Designing a minibinder against a bacterial cupin

A protein surface made largely of loops, with acidic side chains scattered among aromatic and small nonpolar ones, poses an awkward chemical problem. A partner has to cover the greasy parts while compensating the polar groups for the water they lose. Here that surface belongs to a bacterial cupin domain-containing protein, and the partner is a 74-residue minibinder.

The target sequence: MGSRFVMKDEVETTSFDWGTAGMRGAPTSTGCESYVVMDVELAPGFAHAFHKHPEQDEMIIVKQGRIVQWLDDDKAELGPGDSVHIDRDVVHGSYNDFDEPAHLQVVLAPAHGEGGYTAVDVSAEDPWASKR

The starting binder: KFKIIIFFTNLDQEDIQKAFPLVREYMKKKGIKRKDIQQSALYKDDDNTYYIVVTYKKDGEAYYEYFEFDKLLQ

Here is the predicted structure of the unmutated complex.
């Protein structure tokens, strides 16, 4: 691994019923451990529910569509070009409450855990379970 | 329980694509509609056992349903 071009057709995505995920840059693809860049599609009505990354800071950038983005107990609607910075260990969730797919680019730093990504799901714990 | 959502894995992609429809059918038979499912994702526990975990709402409360990956495919 090492310095390399990553063309859009080289980003292998996995299809799920909630959407798709693809690792654009990570220890497992580029060998980079300083950050992870993921391409995420959320199908209408689906979410990456309330969770946190204890060891990783995050930025989520909306490329297409819209999401309701929670940041702890705050929320905002994000559309194309909007973003959110999330400090490590801060609970957040991205909800596609809309009728079109949402396309997100997600940066986590540093890489941590299997594939460079580690999340602790809190979506069934209060107070977050009560918010959605 | 430690829940780590896995976007990338050493699991066979064909097995992943087979497993999710099976989970969807189980949830449907259980009476849980797609609109009540908040998340359905691949997880790995502390023992490196893979699960599909569904987070869903019922009567205003949140629940998890766990499906051990290897058992779905037997």
């Amino acid at each position: 691994m090492g310095s390399r071009f990553v063309m859009k057709d080289e980003v292998e995505t996995t299809s799920f019923d909630w959407g798709t995920a693809g690792m654009r840059g990570a220890p497992t693809s580029t060998g980079c451990e300083s950050y992870v860049v993921m391409d995420v599609e959320l199908a209408p009505g689906f979410a990456h529910a309330f969770h946190k990354h204890p060891e990783q800071d995050e930025m989520i950038i909306v490329k297409q569509g819209r999401i309701v983005q929670w940041l702890d107990d705050d929320k905002a609607e994000l559309g194309p070009g909007d973003s959110v910075h999330i400090d490590r260990d801060v609970v957040h969730g991205s909800y596609n409450d809309f009728d079109e797919p949402a396309h997100l680019q997600v940066v986590l730093a540093p890489a941590h855990g299997e594939g460079g990504y580690t999340a602790v799901d809190v979506s069934a714990e209060d107070p977050w379970a009560s918010k959605r | 329980k430690f829940k780590i959502i896995i976007f990338f894995t050493n699991l066979d992609q064909e097995d992943i694509q087979k497993a999710f429809p099976l989970v969807r059918e189980y949830m449907k038979k259980k009476g849980i509609k797609r609109k009540d499912i908040q998340q359905s994702a691949l997880y790995k526990d502390d023992d490196n056992t893979y699960y599909i975990v569904v987070t869903y709402k019922k009567d205003g409360e949140a629940y998890y349903e766990y499906f051990e990956f290897d058992k779905l495919l037997q």

Every structure and binding effect here, however believable, is computed rather than measured. Each step mutates the parent, meaning the best design so far. The first parent is the starting binder, which cannot be placed on the target with confidence.

Step 1 combines F20Y, in the binder's first helix, with Q39S, in its first strand, and computed binding goes down. One mutation adds a hydroxyl to a ring and the other shortens a polar side chain. Neither design has a dependable pose, so contacts cannot explain the loss.

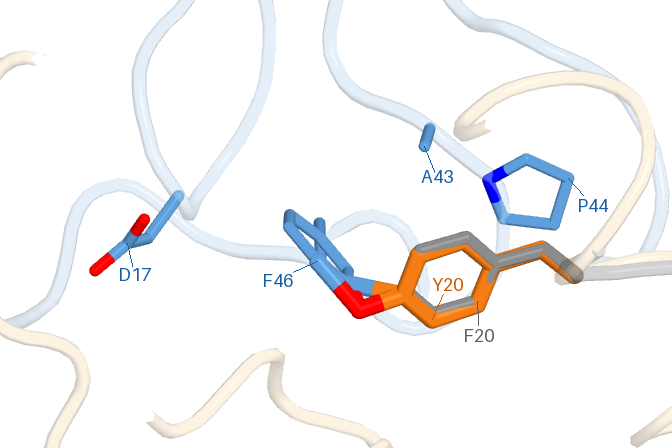
F20Y near target Asp17 and Phe46, with the old binder laid onto the new pose; the old side chain is gray, the new one orange and target residues blue. These views use one predicted model apiece and draw its polar contacts as dashes; the text follows the consensus of the predictions, so the two can differ.

Step 2 makes I4L in a loop and K57D in the second strand, and predicted binding is reduced. Reversing a charge is chemically more drastic than moving a methyl branch, but with the placement still uncertain, neither mutation can be singled out.

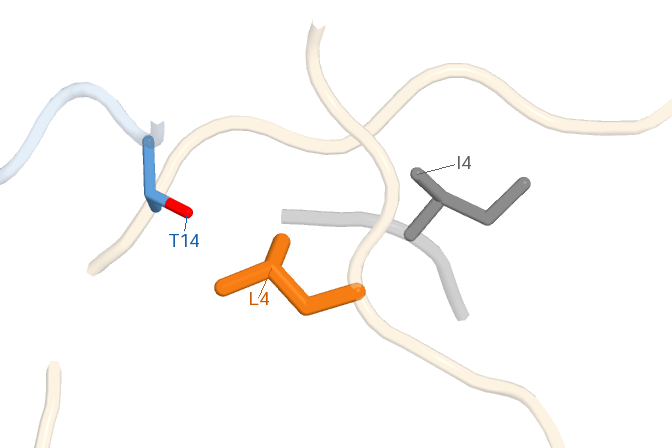
I4L near target Thr14, with the old binder laid onto the new pose.

Step 3, K3E with K57R, leaves predicted binding essentially unchanged. Binder loop position 3 turns negative while position 57 stays positive. No reliable interface emerges, and the parent is retained.

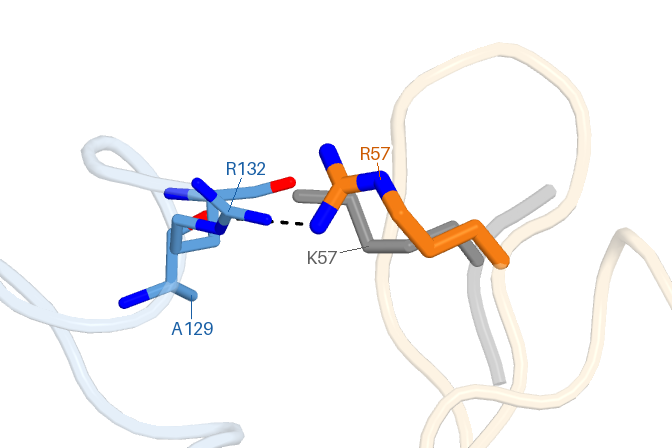
K57R beside target Ala129 and Arg132.

In step 4, K3F, F8M, Q13H and R34I together are expected to hurt. Two positive loop residues become hydrophobic, a loop ring becomes a flexible chain, and a helix amide becomes an imidazole. There is no trustworthy pose from which to read a cause.

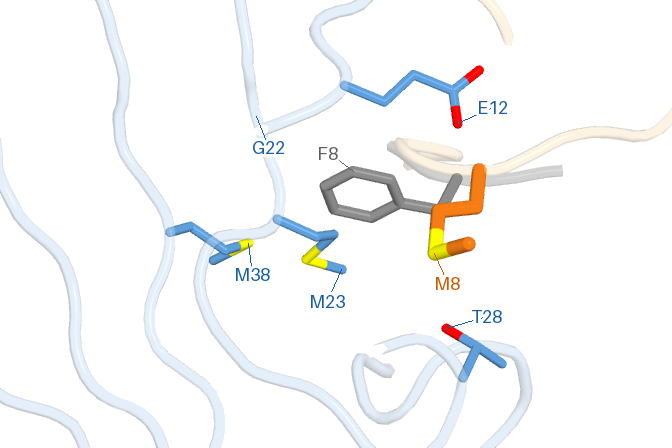
F8M among target Glu12, Met23, Thr28 and Met38.

Step 5 puts Q38D and K44H into the first strand, and computed binding drops. Both make the binder more negative, which might suit an acidic surface poorly, though no dependable contacts support that guess.

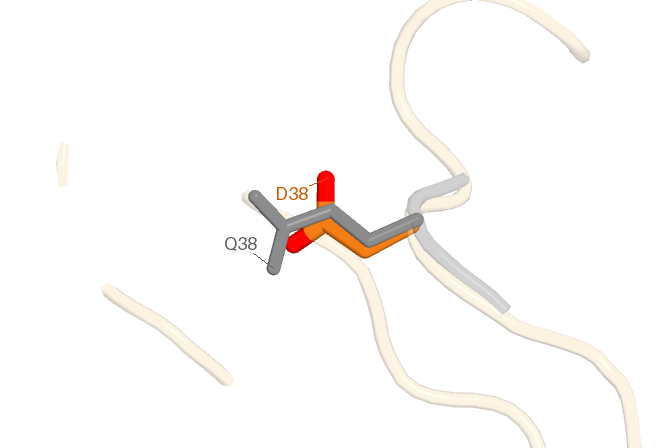
Q38D, with the old binder laid onto the new pose and no target residue close enough to draw.

Step 6 brings I4Q, F20Y, Q38L and Y64R, and predicted binding is improved. A credible pose now appears. In the binder's third strand, Arg64 forms a salt bridge with target Asp121 and rests against Ala124, offering a charge that tyrosine lacks. Binder Tyr20 lies against target Phe16 and Asp17. Binder Gln4 only grazes the target loop around Thr118, and Leu38 brushes target Ala49, Ser123 and Arg132.

The salt bridge is an attractive explanation, but no mutation is tested alone. Note that F20Y also belongs to the unfavorable pair in step 1, so a group's result is no verdict on each member. All four mutations pass into the new parent.

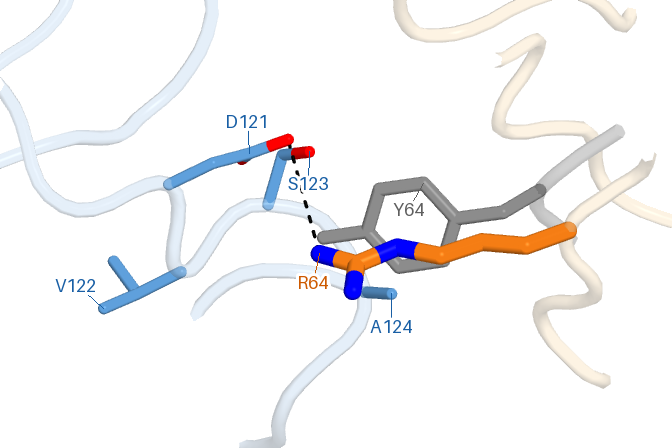
Y64R with target Asp121, Val122, Ser123 and Ala124.

With I16W and R64L in step 7, computed binding goes down. In the parent, helix residue Ile16 lightly meets target Thr14, Ser15 and Phe16, and Arg64 pairs with target Asp121. The variant has no settled pose. Leucine cannot keep that ion pair, which fits a role for the arginine, although the bulky tryptophan could also be responsible.

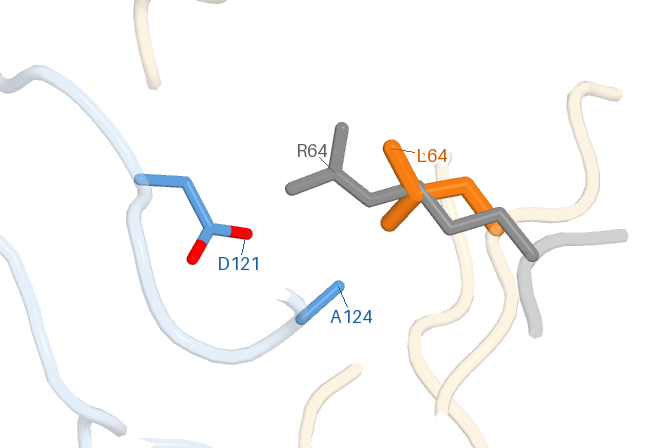
R64L with target Asp121 and Ala124.

Step 8 tries F8M and L38P, and computed binding holds about level. Binder Met8 sits against target Met23 as the phenylalanine does, while Pro38 trades leucine's glancing contacts for one with target Ala47. Binder Gln17 and Arg34 gain hydrogen bonds to the target backbone at Ser15 and Pro44, with no net benefit. A ring at position 8 seems dispensable, but neither mutation is kept.

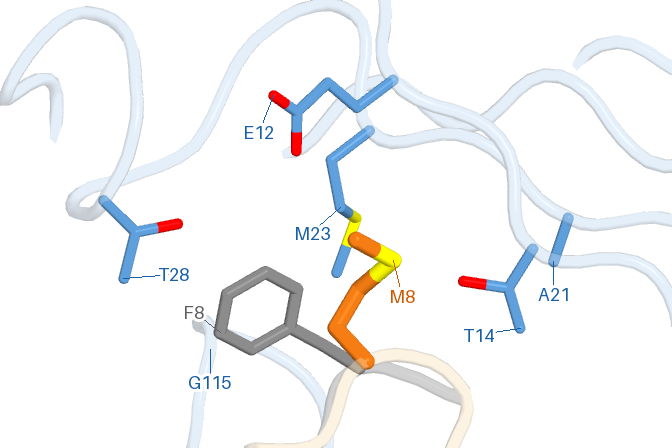
F8M near target Thr14, Ala21, Met23 and Thr28.

Step 9 pairs F8L with K57L and reduces predicted binding. The parent's Phe8 touches target Met23, and its Lys57 donates hydrogen bonds to the backbone of target Ala129 and Arg132. The variant can no longer be placed reliably. Leucine has no side-chain donor, a plausible cost at position 57, though the change at position 8 may contribute.

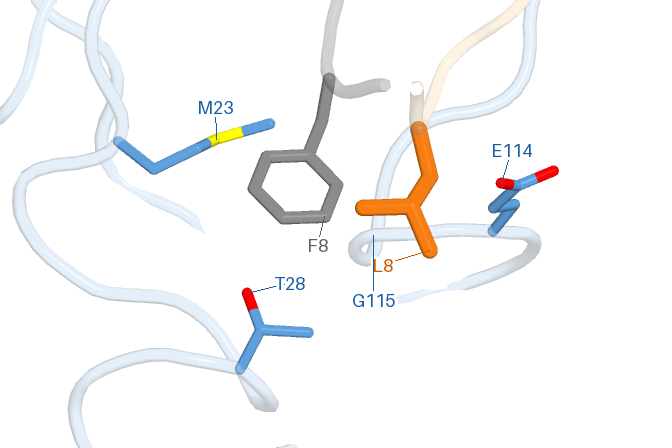
F8L near target Met23, Thr28 and Glu114, with the variant laid onto the parent's pose.

Step 10 introduces F7M and A41F, and computed binding goes up. Binder loop residue Met7 keeps the phenylalanine's contacts with target Trp18, Ala21 and Tyr117 but leaves His48. In the first strand, Phe41 reaches target Asp121, whereas alanine has no lasting contact. Elsewhere, binder Lys3 gains a backbone-to-backbone hydrogen bond with target Asp121, Phe8 meets target Met38, and Ser40 bonds to target Asp17. Binder Tyr43 loses its hold on Asp121, and Lys57 its bond to target Arg132.

A flexible methionine may settle more easily among the target's rings, or the larger residue at 41 may cover more surface. Both mutations are carried forward.

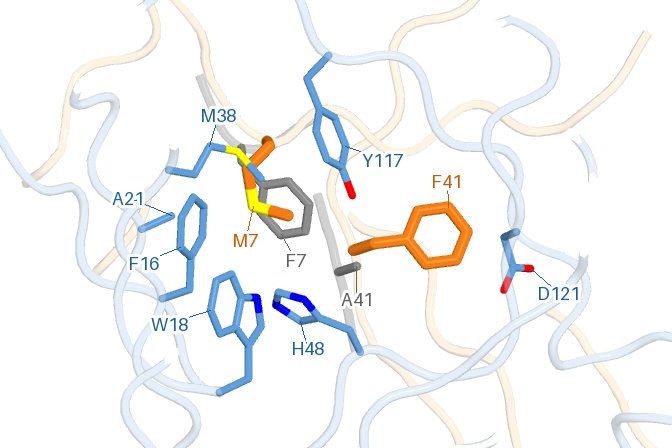
F7M and A41F with target Trp18, Ala21, His48, Tyr117 and Asp121.

Step 11 makes Q4W, F8I, Q13Y and K44R, and predicted binding is sharply reduced. In the parent, Gln4 skims target Thr118 to Val120, Phe8 lies against target Met23 and Met38, Gln13 meets target Thr14, and Lys44 pairs with target Glu114. The variant lacks a convincing pose. Large rings replacing the glutamines might disturb the fit, but the blame cannot be divided.

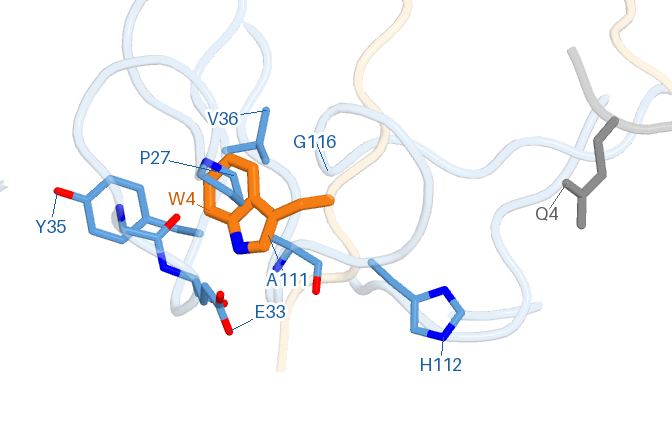
Q4W near target Pro27, Tyr35 and His112, with the variant laid onto the parent's pose.

In step 12, F2Y and Y26E are expected to help a great deal. Binder Phe2 leans on target Val120, yet Tyr2 has no persistent contact, and helix position 26 has none before or after. The gains lie elsewhere: binder Ile5 meets target His51, Gln13 bonds to the backbone of target Ser15, and Leu42 reaches target Phe16. Binder Arg64 loses a salt bridge to target Glu125.

The mutated residues' own contacts do not explain the result. Perhaps more polar side chains at these positions let the binder seat itself differently. Both join the parent.

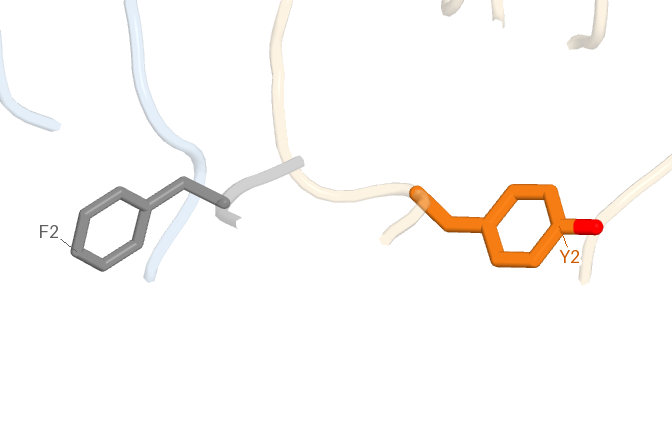
F2Y, with the old binder laid onto the new pose and no target residue near enough to show.

Step 13 tests K1G and Q4Y, and computed binding falls steeply. Binder position 1 has no stable contact in either form. Tyr4 presses against target Thr118 and Val120, where glutamine only brushes Thr118 and Ala119, and binder Tyr2 also reaches Val120. Meanwhile, target Glu125 loses its salt bridge with binder Lys3 and pairs with Arg64. The added packing may pull the binder's N-terminal segment out of position, or glycine may loosen it. Evidently more contact need not mean a better design.

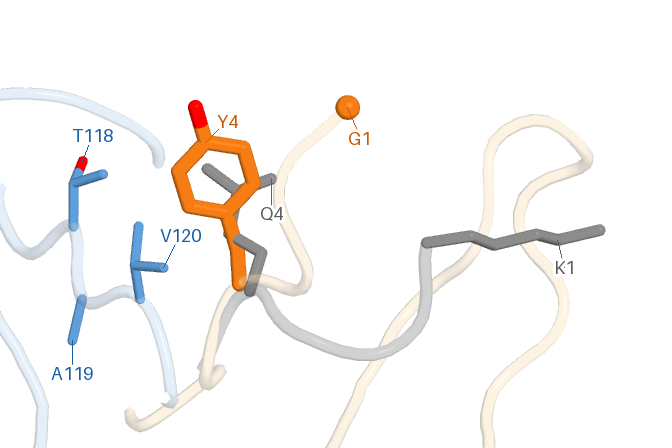
Q4Y and K1G with target Thr118, Ala119 and Val120.

Step 14 changes neighbors in the first strand, Q39S and S40T, and predicted binding is greatly reduced. Binder Gln39 hydrogen bonds to both the backbone of target Ala49 and to Asp121, linking separate target loops. Serine makes only faint contact, presumably being too short to span the gap. Binder Thr40 sits more firmly on target Asp17 than Ser40 does, and Met7 and Leu38 gain packing, but target Glu125 again switches from binder Lys3 to Arg64. The lost glutamine bonds are a likely cause, though not an isolated one.

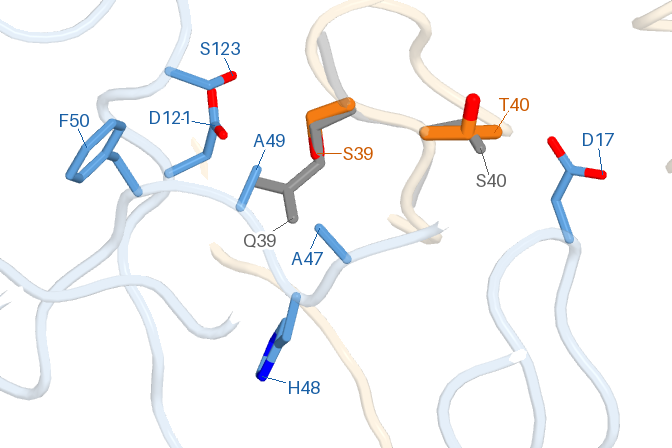
Q39S and S40T with target Asp17, Ala49, Asp121 and Ser123.

K3E and I5K, in step 15, are expected to hurt badly. Binder Lys3 has a backbone bond to target Asp121 and a salt bridge to Glu125, and Glu3 keeps neither, plausibly repelled by those acids. Binder Lys5 retains isoleucine's backbone bond and packing with target Ala119 but loses His51 and Asp121. Binder Gln39 also lets go of Asp121. K3E is part of the neutral pair in step 3, perhaps because that parent has no defined interface to disrupt.

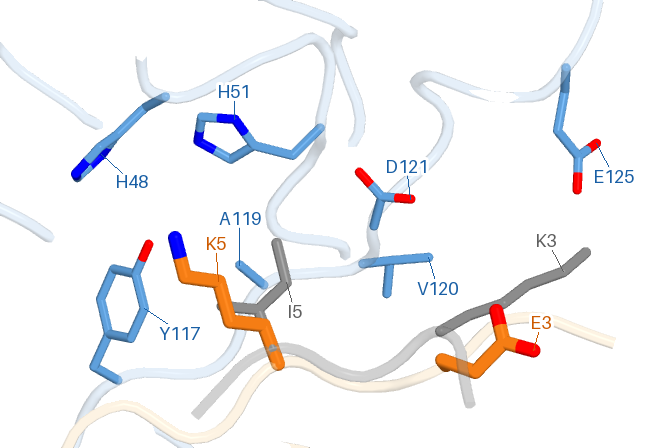
I5K and K3E with target His51, Ala119, Asp121 and Glu125.

Step 16 combines K3I with K44R, and computed binding goes down. Binder Ile3 preserves the backbone bond to target Asp121 but cannot pair with Glu125, which turns to binder Arg64, while Tyr2 settles on target Val120. Binder Arg44 keeps the lysine's salt bridge to target Glu114. The lost charge at position 3 is therefore the likelier cause, although K44R is never tested alone.

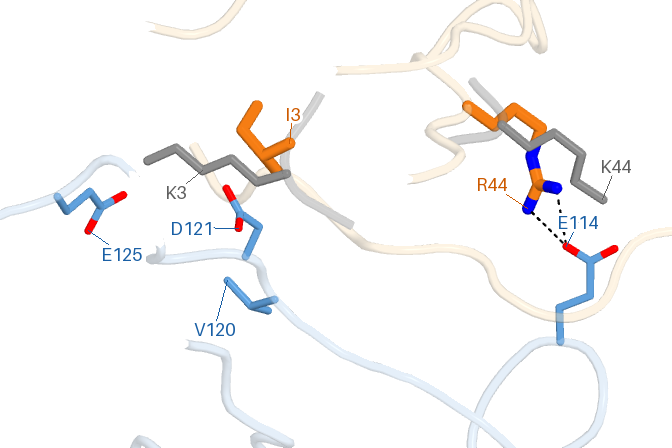
K3I and K44R with target Glu114, Val120, Asp121 and Glu125.

The best design overall comes from step 12. It carries F2Y, I4Q, F7M, F20Y, Y26E, Q38L, A41F and Y64R, with a confidently modelled interface and predicted binding far above that of the start.

Its sequence: KYKQIIMFTNLDQEDIQKAYPLVREEMKKKGIKRKDILQSFLYKDDDNTYYIVVTYKKDGEAYREYFEFDKLLQ

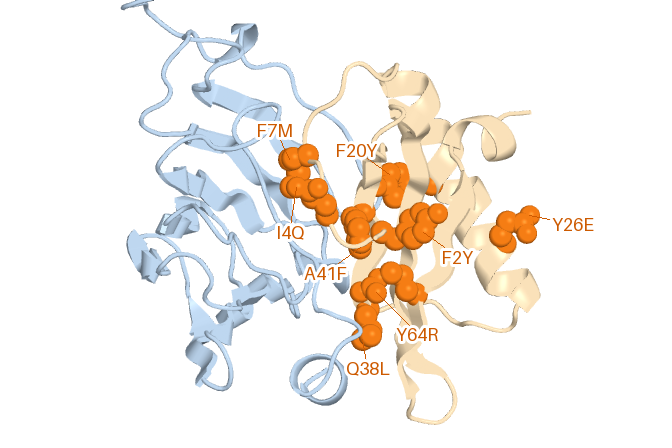
The whole final complex, with the target pale blue, the binder pale orange and side chains that differ from the start as orange spheres.

The predictions favor a binder that meets this target's acids with positive side chains: Lys3 for target Glu125, Arg24 for Asp17, Lys44 for Glu114 and Arg64 for Asp121. Target Asp121 is the hub, also receiving a backbone bond from binder Lys3, packing from Ile5 and Phe41, and a hydrogen bond from Gln39, whose length lets it reach target Ala49 too. Other polar binder side chains extend the network, with Gln13 and Gln17 bonding to target Ser15, Thr55 to Ser123, and Lys57 to the backbone of Ala129.

For the nonpolar patches, the predictions favor hydrophobic or aromatic partners: binder Ile5 against target His51 and Ala119, a pliable Met7 among target Phe16, Trp18 and Tyr117, and Tyr20 and Leu42 on target Phe16. They also prefer the more polar pairing of Tyr2 and Glu26, away from steady contact. They disfavor removing the positive charge at binder positions 3, 57 or 64, shortening Gln39, charging position 5, or placing a large ring at position 4, with the caution that each of these lessons is inferred from mutations made in groups.